Target: iron-sulfur protein from Desulfovibrionaceae; the sequence may be one domain of it.

Target sequence: METKEYALVVDAEKCKGCKKCEIACVEAHTNLTRKEIIKNKATHLSRIKVCKIEKAKVPVQCHQCHNAPCARVCPTAALVREPGMVRVRQQLCVGCKMCVMVCPFGAINVAHNEPIIGDAVPTSRKVAIKCDQCSEWRAKNGEELTACASACKFGAIKFVEIHEYQAQKAEEAARCCIAATSGEAQPVN

Starting binder, a 63-residue minibinder: GKFERFLENLKEVLKSPRIRREFKKKMDKNKDEFDKILDDMGFSEEQKKIVYEMVEEELKKAQ

Predicted structure:
């Protein structure tokens, strides 16, 4: 029996660096409005980050690794590989940052998981924060896509079911193979 | 124990060349941060030495 497994697929060449994905991510995970997020610069709560690498803009988020190094080194089992994703059980997290050290994608932040408005002092301890594929938010709101994928107008961020995506890519490859044999889809000079 | 299991797990994770490269960059950027991480995990100075020796050995393999 096949279970659904989801992934975010990033095409960095299409990213324009507008950071709407970061704002949407914070909206999906807090009670802050878009206006409040921008005004208070609450982007530290975003679980996807648009990074500048040389001249490129690249959205970076947790890849939900199957052999997750963050989970393997976690001293409290706050980070756990479960079916479909790596879960952060923040109540077990002690904020040590070892997960940050071993993540090959730089996709984990250790911070207060609360909005900080004005000069307010945080009341919570620092915990590991990473992309959760908006799983709770999608279920609660009847959404099929993550907030970041929905917000990206350039197609740089797609949220896909892996088996469907793989089947689509296999079909595309087969069509290219058929077109190459027929000569119709690829005229040469 | 807890320390021995952590040491073994970190060593296994560092066998990945990609993780080694990113780990090394973070270590070079701020050595004091890694030391603080080990303190927060509750390791003694002797245990920290063992971690540093293992990490240094594994990072040499990233040549």
């Amino acid at each position: 029996m096949e279970t659904k497994e989801y992934a975010l697929v990033v095409d960095a060449e299409k990213c324009k660096g507008c950071k709407k994905c970061e704002i949407a991510c914070v909206e999906a995970h807090t009670n802050l409005t878009r206006k409040e997020i921008i005004k208070n610069k609450a982007t530290h709560l975003s679980r996807i980050k648009v990074c500048k690498i040389e001249k490129a803009k690249v959205p970076v988020q947790c890849h939900q690794c199957h052999n997750a190094p963050c989970a393997r080194v976690c001293p409290t089992a706050a980070l756990v590989r479960e079916p479909g994703m790596v879960r952060v059980r923040q109540q077990l997290c002690v904020g040590c940052k070892m997960c940050v050290m071993v993540c090959p994608f730089g996709a984990i932040n250790v911070a207060h998981n609360e909005p900080i408005i004005g000069d307010a002092v945080p009341t919570s301890r620092k915990v590991a924060i990473k992309c959760d594929q908006c799983s709770e938010w999608r279920a609660k709101n009847g959404e099929e896509l993550t907030a970041c994928a929905s917000a990206c107008k350039f197609g740089a961020i797609k949220f896909v079911e892996i088996h469907e995506y793989q089947a689509q890519k296999a079909e595309e490859a087969a069509r290219c193979c058929i077109a190459a044999t027929s000569g119709e889809a690829q005229p040469v000079n | 124990g807890k320390f021995e299991r952590f040491l073994e797990n970190l060593k296994e994770v560092l066998k990945s060349p990609r993780i080694r490269r990113e780990f090394k960059k973070k270590m070079d950027k701020n050595k004091d941060e890694f030391d603080k991480i080990l303190d927060d995990m509750g390791f003694s100075e002797e245990q920290k030495k063992i971690v540093y020796e293992m990490v240094e050995e594994e990072l040499k393999k990233a040549q």

None of this was measured in a lab: the structures are computed models, and the effect of each replacement is a prediction made from them.

## Step 1: three replacements at once

For the variant with leucine 10 to glutamate, arginine 18 to tyrosine and leucine 38 to asparagine, we'd expect binding to be weaker than the starting binder's, so the start remained the running best. In the start, the binder's Arg18, on helix 2, lay against the target's Pro104 and Phe105. Leu10, on helix 1, only grazed the target's Val73 and Val102, and Leu38, on helix 3, just reached its Met98. The model could not place any of the three new side chains reliably. Glutamate does bring a charge to a greasy spot beside two valines, which may have hurt, but the three changes came together and the blame can't be divided.

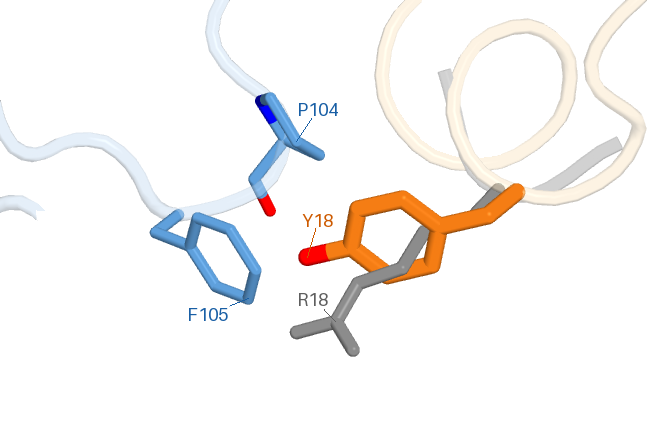
Arginine 18 to tyrosine laid onto the earlier design's pose, with the old side chain in gray, the new one in orange and the target's Pro104 and Phe105 in blue. Dashes in these pictures mark polar contacts in a single prediction; the discussion ignores those that don't recur across predictions.

## Step 2: asparagine 9 to isoleucine

With asparagine 9 to isoleucine introduced, the predicted affinity of the binder for the target fell, and the replacement was dropped. Asn9 sits on the binder's helix 1, where its side chain hydrogen-bonded to the backbone of the target's Arg72. The model gave no trustworthy position for the isoleucine. A likely reason is that isoleucine's side chain is all hydrocarbon and cannot make that hydrogen bond.

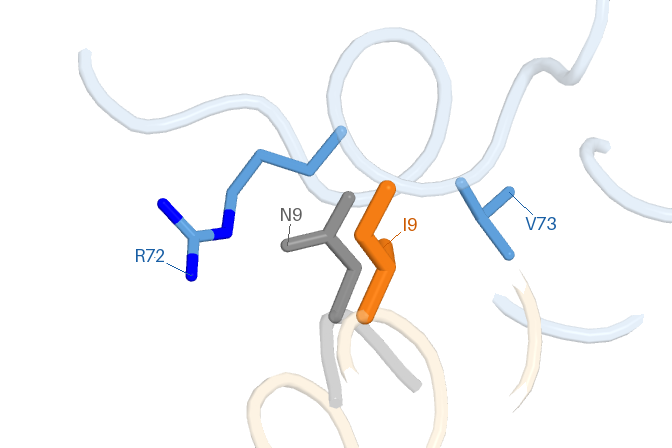
Asparagine 9 to isoleucine, shown with the target's Arg72 and Val73.

## Step 3: phenylalanine 6 to tyrosine

After phenylalanine 6 to tyrosine, the binder is predicted to bind more loosely than the running best, which was still the starting design. Phe6, near the beginning of helix 1, rested its ring on the target's Met98. Tyrosine keeps the ring and adds a hydroxyl, and the model lost its certainty about where the side chain goes. The added polar group may simply be a poor match for a methionine surface, though without a dependable pose that stays a guess.

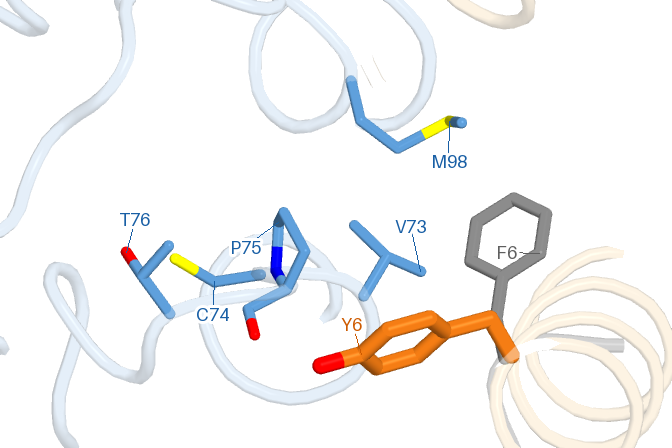
Phenylalanine 6 to tyrosine, shown with the target's Val73, Cys74, Pro75, Thr76 and Met98.

## Step 4: isoleucine 19 to methionine

For the isoleucine 19 to methionine variant, we'd expect binding to be weaker than the running best's, so Ile19 was kept. This helix 2 residue nestled among the target's Pro69, Val102 and Pro104, a wholly nonpolar set of neighbors. Methionine is nonpolar too, so greasiness alone can't be the issue. Its longer, more flexible chain may suit the spot less well than a compact branched one, but its position was not predicted with any assurance.

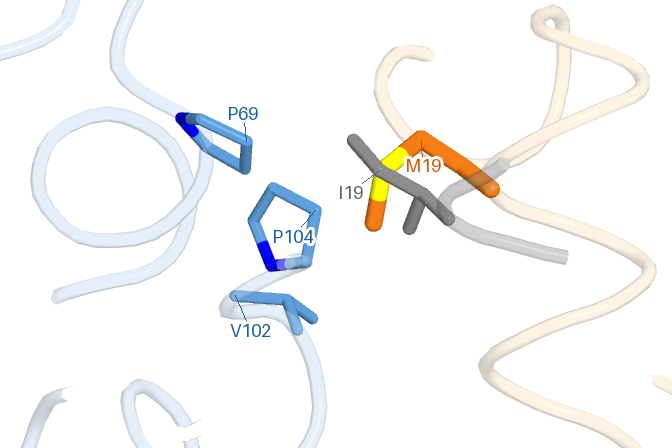
Isoleucine 19 to methionine, shown with the target's Pro69, Val102 and Pro104.

## Step 5: three replacements across the helices

With valine 13 to tryptophan, isoleucine 19 to phenylalanine and isoleucine 37 to glutamate introduced together, the predicted affinity fell, and none of them was carried forward. Val13 had touched the target's Pro69, Arg72 and Val102, and Ile19 its Pro69, Val102 and Pro104. Ile37, on helix 3, had covered Cys96, Lys97, Met98 and Met101. None of the newcomers got a reliable placement. Two much larger rings and a charge in a mostly nonpolar area are all plausible culprits, and this step can't separate them.

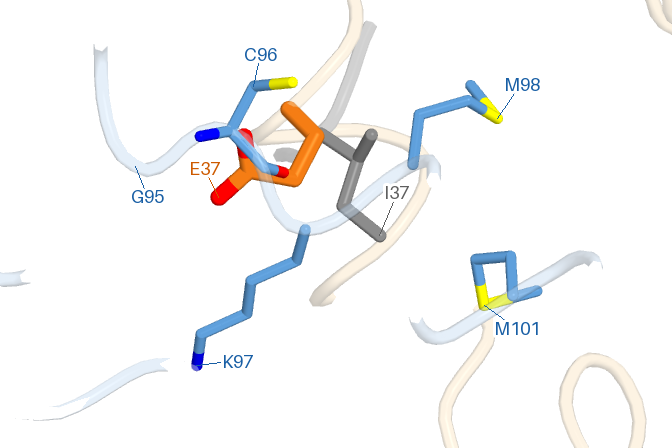
Isoleucine 37 to glutamate laid onto the earlier design's pose, with the target's Gly95, Cys96, Lys97, Met98 and Met101.

## Step 6: lysine 26 to arginine

After lysine 26 to arginine, the binder is predicted to bind far tighter, and this variant became the running best. Lys26, on helix 2, had used its side chain to hydrogen-bond to the backbone of the target's Val100 and Cys103 while lying along Met101. Arginine kept all of that and added a hydrogen bond to the backbone of Met101. Arg18 also gained one to the backbone of Pro104, while Glu22 lost its contact with Pro104 and Met27 its contact with Met101. The likely reason is that arginine has more hydrogen-bonding groups to offer than lysine, at the same positive charge.

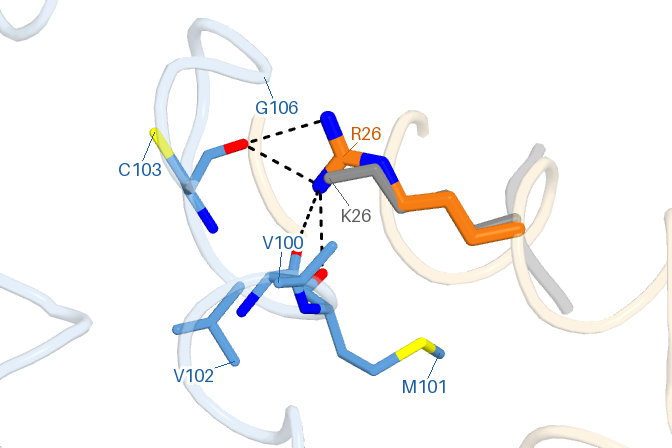
Lysine 26 to arginine, shown with the target's Val100, Met101, Val102, Cys103 and Gly106.

## Step 7: phenylalanine 23 to tryptophan

For the phenylalanine 23 to tryptophan variant, we'd expect binding to be much weaker than the running best's, so Phe23 stayed. Its ring, on helix 2, sat against the target's Met101 and Val102. Tryptophan is also aromatic but considerably bulkier, and the model no longer held a firm pose for it. Size is the obvious suspect: there may be no room for the second ring.

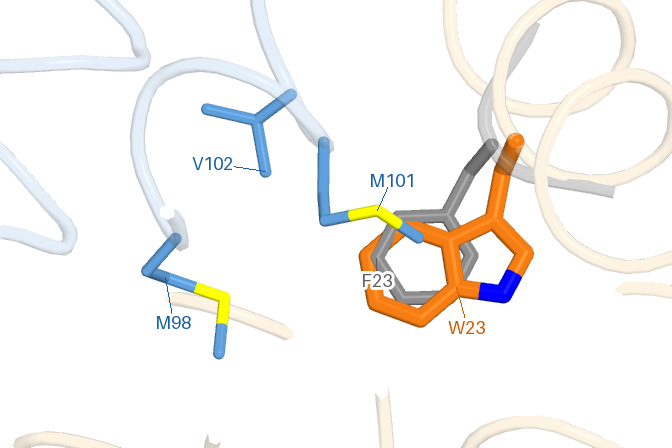
Phenylalanine 23 to tryptophan, shown with the target's Met98, Met101 and Val102.

## Step 8: arginine 26 to histidine

With arginine 26 to histidine introduced, the predicted affinity of the binder for the target fell a long way, and Arg26 was retained. That arginine was hydrogen-bonding to the backbone of the target's Val100, Met101 and Cys103 and lying along Met101. The histidine had no clear predicted position. Its side chain is shorter, with fewer hydrogen-bonding groups, so it probably can't replace what arginine was doing.

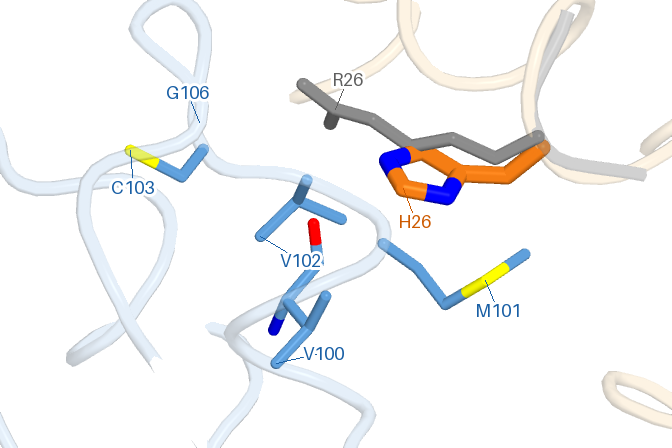
Arginine 26 to histidine, shown with the target's Val100, Met101, Val102, Cys103 and Gly106.

## Step 9: three replacements on helices 1 and 2

After asparagine 9 to glutamate, arginine 18 to methionine and isoleucine 19 to valine, the binder is predicted to bind tighter, and all three were carried forward in the new running best. Glu9 gave up the hydrogen bond to the backbone of the target's Arg72 but formed a salt bridge with that residue. Met18 kept Arg18's contacts with Pro104 and Phe105 and lost its hydrogen bond to the Pro104 backbone. Val19 touched the same Pro69, Val102 and Pro104 as Ile19 had. Elsewhere, Glu22 regained its contact with Pro104 and Met27 its contact with Met101, while Val13 let go of Val102. The opposite charges at Glu9 and Arg72 are an appealing explanation, but nothing here isolates that change from the other two.

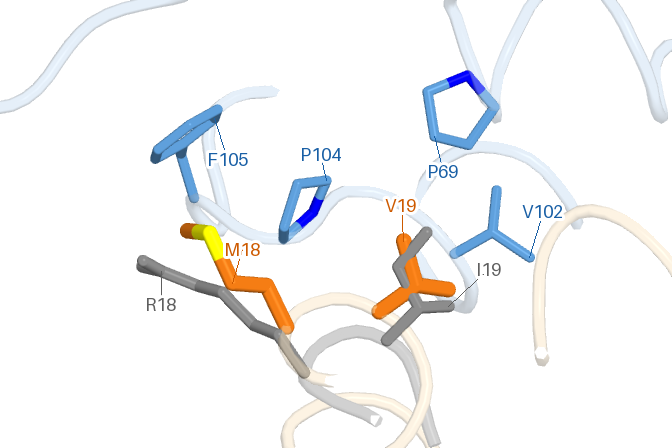
Isoleucine 19 to valine and arginine 18 to methionine, shown with the target's Pro69, Val102, Pro104 and Phe105.

## Step 10: methionine 27 to glutamine

For the methionine 27 to glutamine variant, we'd expect binding to be much weaker than the running best's, so Met27 was kept. On helix 2, Met27 rested on the target's Met101; glutamine, of similar length, made only marginal contact there. Phe6 and Leu10 also lost their hold on Val73, and Asp40 its contact with Cys96, while Val13 gained Val102 and Arg26 gained Val100. The likeliest reason is polarity, since glutamine's amide gains little from facing a methionine.

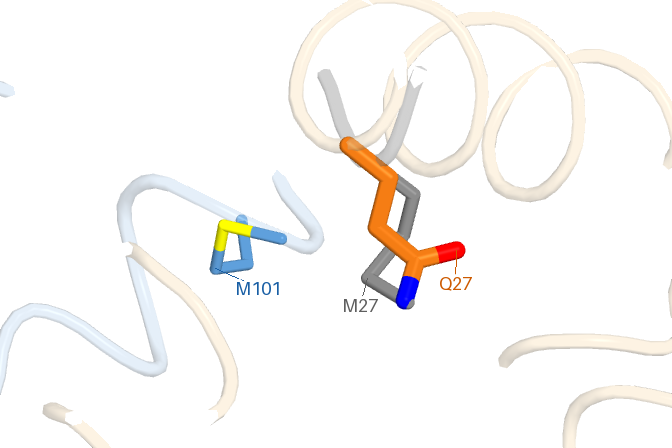
Methionine 27 to glutamine, shown with the target's Met101.

## Step 11: three replacements on helices 1 and 3

With glutamate 12 to glutamine, glutamate 33 to aspartate and leucine 38 to arginine introduced, the predicted affinity fell, and the running best stood. Gln12 grazed the target's Arg72 just as Glu12 had. Glu33 had formed a salt bridge with the target's Lys97, whereas Asp33 held no lasting contact, and neither did Arg38. Phe34 also came away from Met98 and Met101. Aspartate's acid is on a shorter arm, which may explain the missing salt bridge, but the overall drop belongs to the three changes jointly.

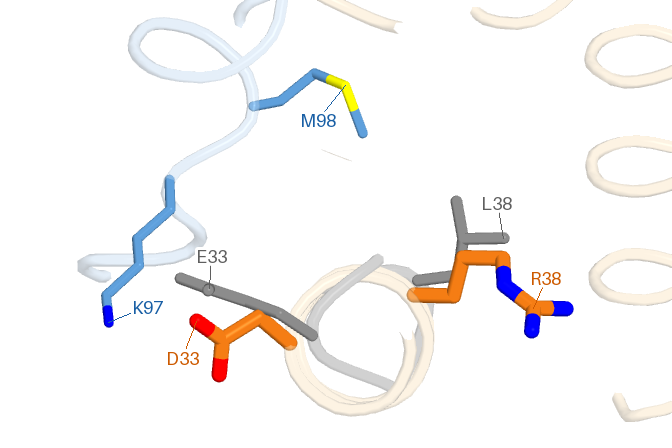
Glutamate 33 to aspartate and leucine 38 to arginine, shown with the target's Lys97 and Met98.

## Step 12: isoleucine 37 to valine

After isoleucine 37 to valine, the binder is predicted to bind far more loosely, so Ile37 stayed. Valine still touched the target's Cys96, Lys97 and Met98 but no longer reached Met101. Around it, Glu33 lost its salt bridge with Lys97, and Arg26 lost its hydrogen bonds to the backbone of Met101 and Cys103. A few new contacts appeared, including Val13 on Val102, without making up the difference. Valine is one carbon smaller, and that probably leaves this spot underfilled.

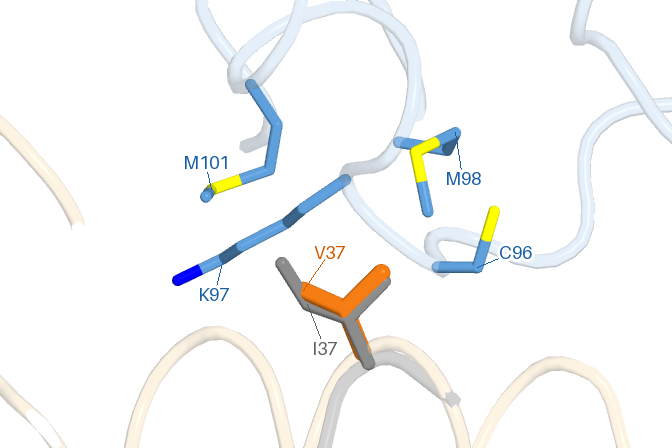
Isoleucine 37 to valine, shown with the target's Cys96, Lys97, Met98 and Met101.

## Step 13: valine 19 to leucine

For the valine 19 to leucine variant, we'd expect binding to be much weaker than the running best's, and Val19 was retained. It had been touching the target's Pro69, Val102 and Pro104; the leucine could not be placed with confidence. Leucine is no larger than the isoleucine that started here, so bulk alone doesn't explain it. Shape may: valine and isoleucine both branch right next to the backbone, and leucine and methionine don't.

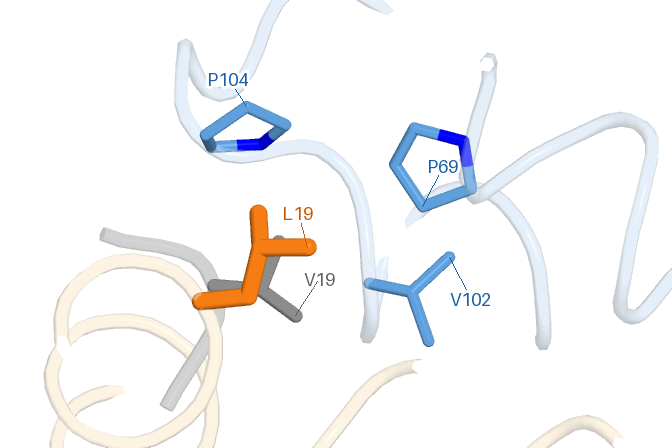
Valine 19 to leucine, shown with the target's Pro69, Val102 and Pro104.

## Step 14: aspartate 40 to arginine

With aspartate 40 to arginine introduced, the predicted affinity of the binder for the target rose sharply, and this became the running best. Asp40, on helix 3, had only touched the target's Cys96. Arg40 kept that contact and added a side-chain hydrogen bond to the Cys96 backbone. It also came close to the target's Lys97, a like charge, so charge attraction to that residue can't be the reason. The longer side chain's better reach is a more reasonable guess.

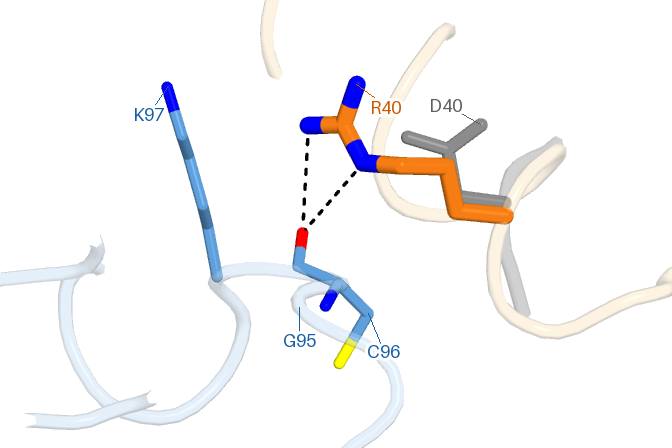
Aspartate 40 to arginine, shown with the target's Gly95, Cys96 and Lys97.

## Step 15: isoleucine 37 to methionine

After isoleucine 37 to methionine, the binder is predicted to bind more loosely, so the running best was unchanged. Methionine touched the same four target residues as Ile37: Cys96, Lys97, Met98 and Met101. Val13 even gained Val102, though Arg40 lost its hydrogen bond to the Cys96 backbone. The contacts don't fully explain the drop; methionine's greater flexibility may be part of it.

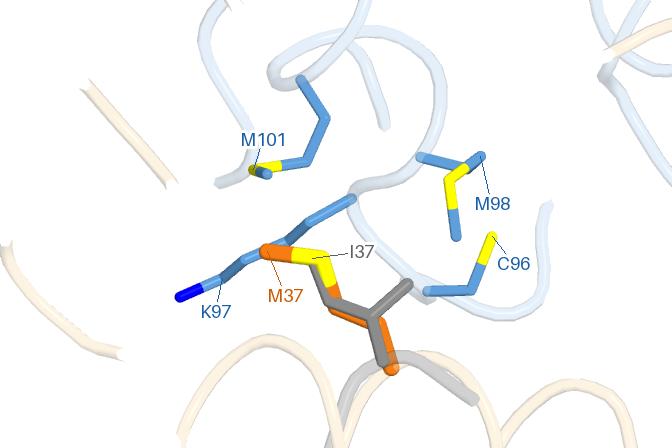
Isoleucine 37 to methionine, shown with the target's Cys96, Lys97, Met98 and Met101.

## Step 16: arginine 40 to lysine

For the arginine 40 to lysine variant, we'd expect binding to be about on par with the running best's, and Arg40 was kept. Lysine lost the hydrogen bond to the target's Cys96 backbone but lay against both Gly95 and Cys96. That suggests the hydrogen bond isn't essential, and that a long side chain may be what matters more here.

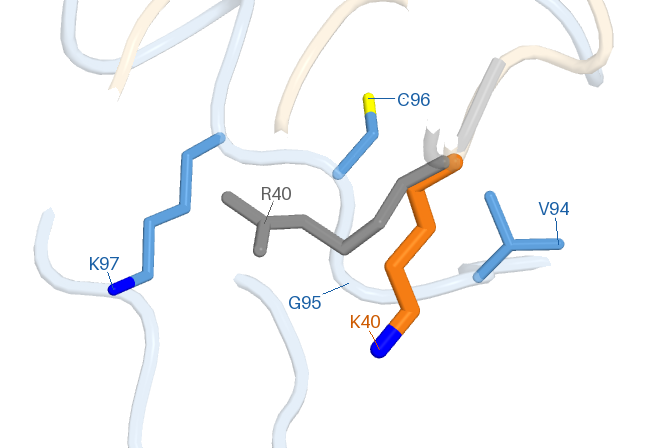
Arginine 40 to lysine, shown with the target's Val94, Gly95, Cys96 and Lys97.

## Step 17: methionine 27 to isoleucine

With methionine 27 to isoleucine introduced, the predicted affinity held roughly steady, and Met27 stayed in the running best. Isoleucine made only slight contact with the target's Met101, much as glutamine had, yet without glutamine's large predicted loss. The difference is probably polarity: a nonpolar side chain seems to be tolerated here even when it touches little.

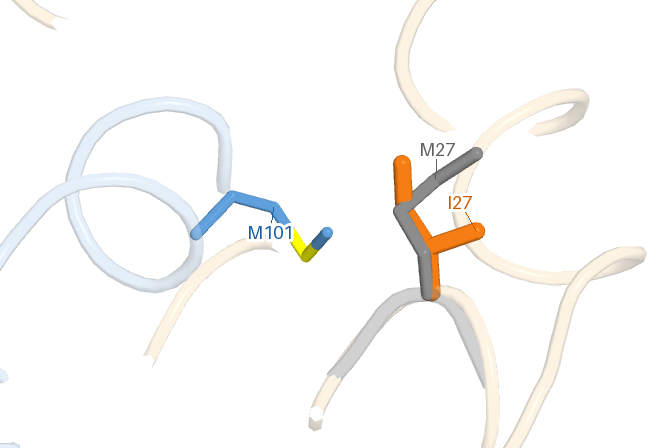
Methionine 27 to isoleucine, shown with the target's Met101.

## Where it ended up

The overall best was the design from step 14, carrying glutamate 9, methionine 18, valine 19, arginine 26 and arginine 40. It is predicted to bind far better than the start.

Final binder: GKFERFLEELKEVLKSPMVRREFKKRMDKNKDEFDKILDRMGFSEEQKKIVYEMVEEELKKAQ

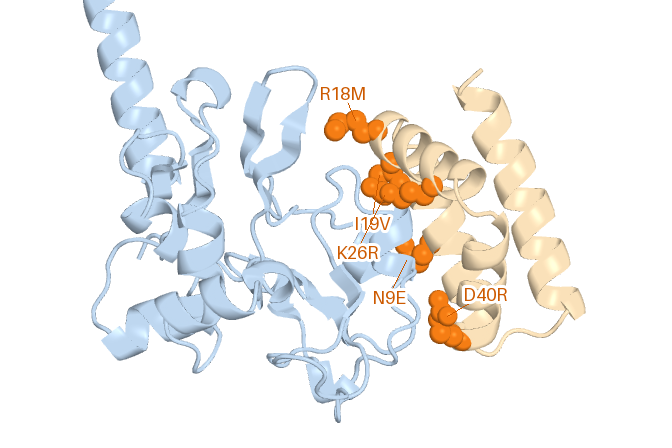
The whole final complex, with the target in pale blue, the binder in pale orange and the side chains that differ from the start as orange spheres.

## What this target wants from a binder

The predictions favor a nonpolar core with polar anchors around it. At the core, position 37 favors isoleucine over the Cys96 to Met101 stretch; valine and methionine both looked worse. Position 23 favors phenylalanine over tryptophan, and position 6 phenylalanine over tyrosine. Position 19, facing Pro69, Val102 and Pro104, seems to want a side chain branched beside the backbone: isoleucine or valine, not leucine or methionine. Position 27 should stay nonpolar, whether methionine or isoleucine.

Among the anchors, position 26 has the clearest preference: arginine looked far better than either lysine or histidine, and it hydrogen-bonds with the target's backbone from Val100 to Cys103. Position 40 favors a long side chain, arginine or lysine, over aspartate. Position 9 should stay polar. Glutamate there can pair with Arg72, though it was only tried alongside methionine 18 and valine 19, so its own share is unknown. Keeping glutamate 33 opposite Lys97 also looks sensible, on weaker evidence, because aspartate was only tested in company.

What to avoid, then, is trading the nonpolar side chains that face the target's methionines for polar ones, adding bulk at position 23, and trimming position 37.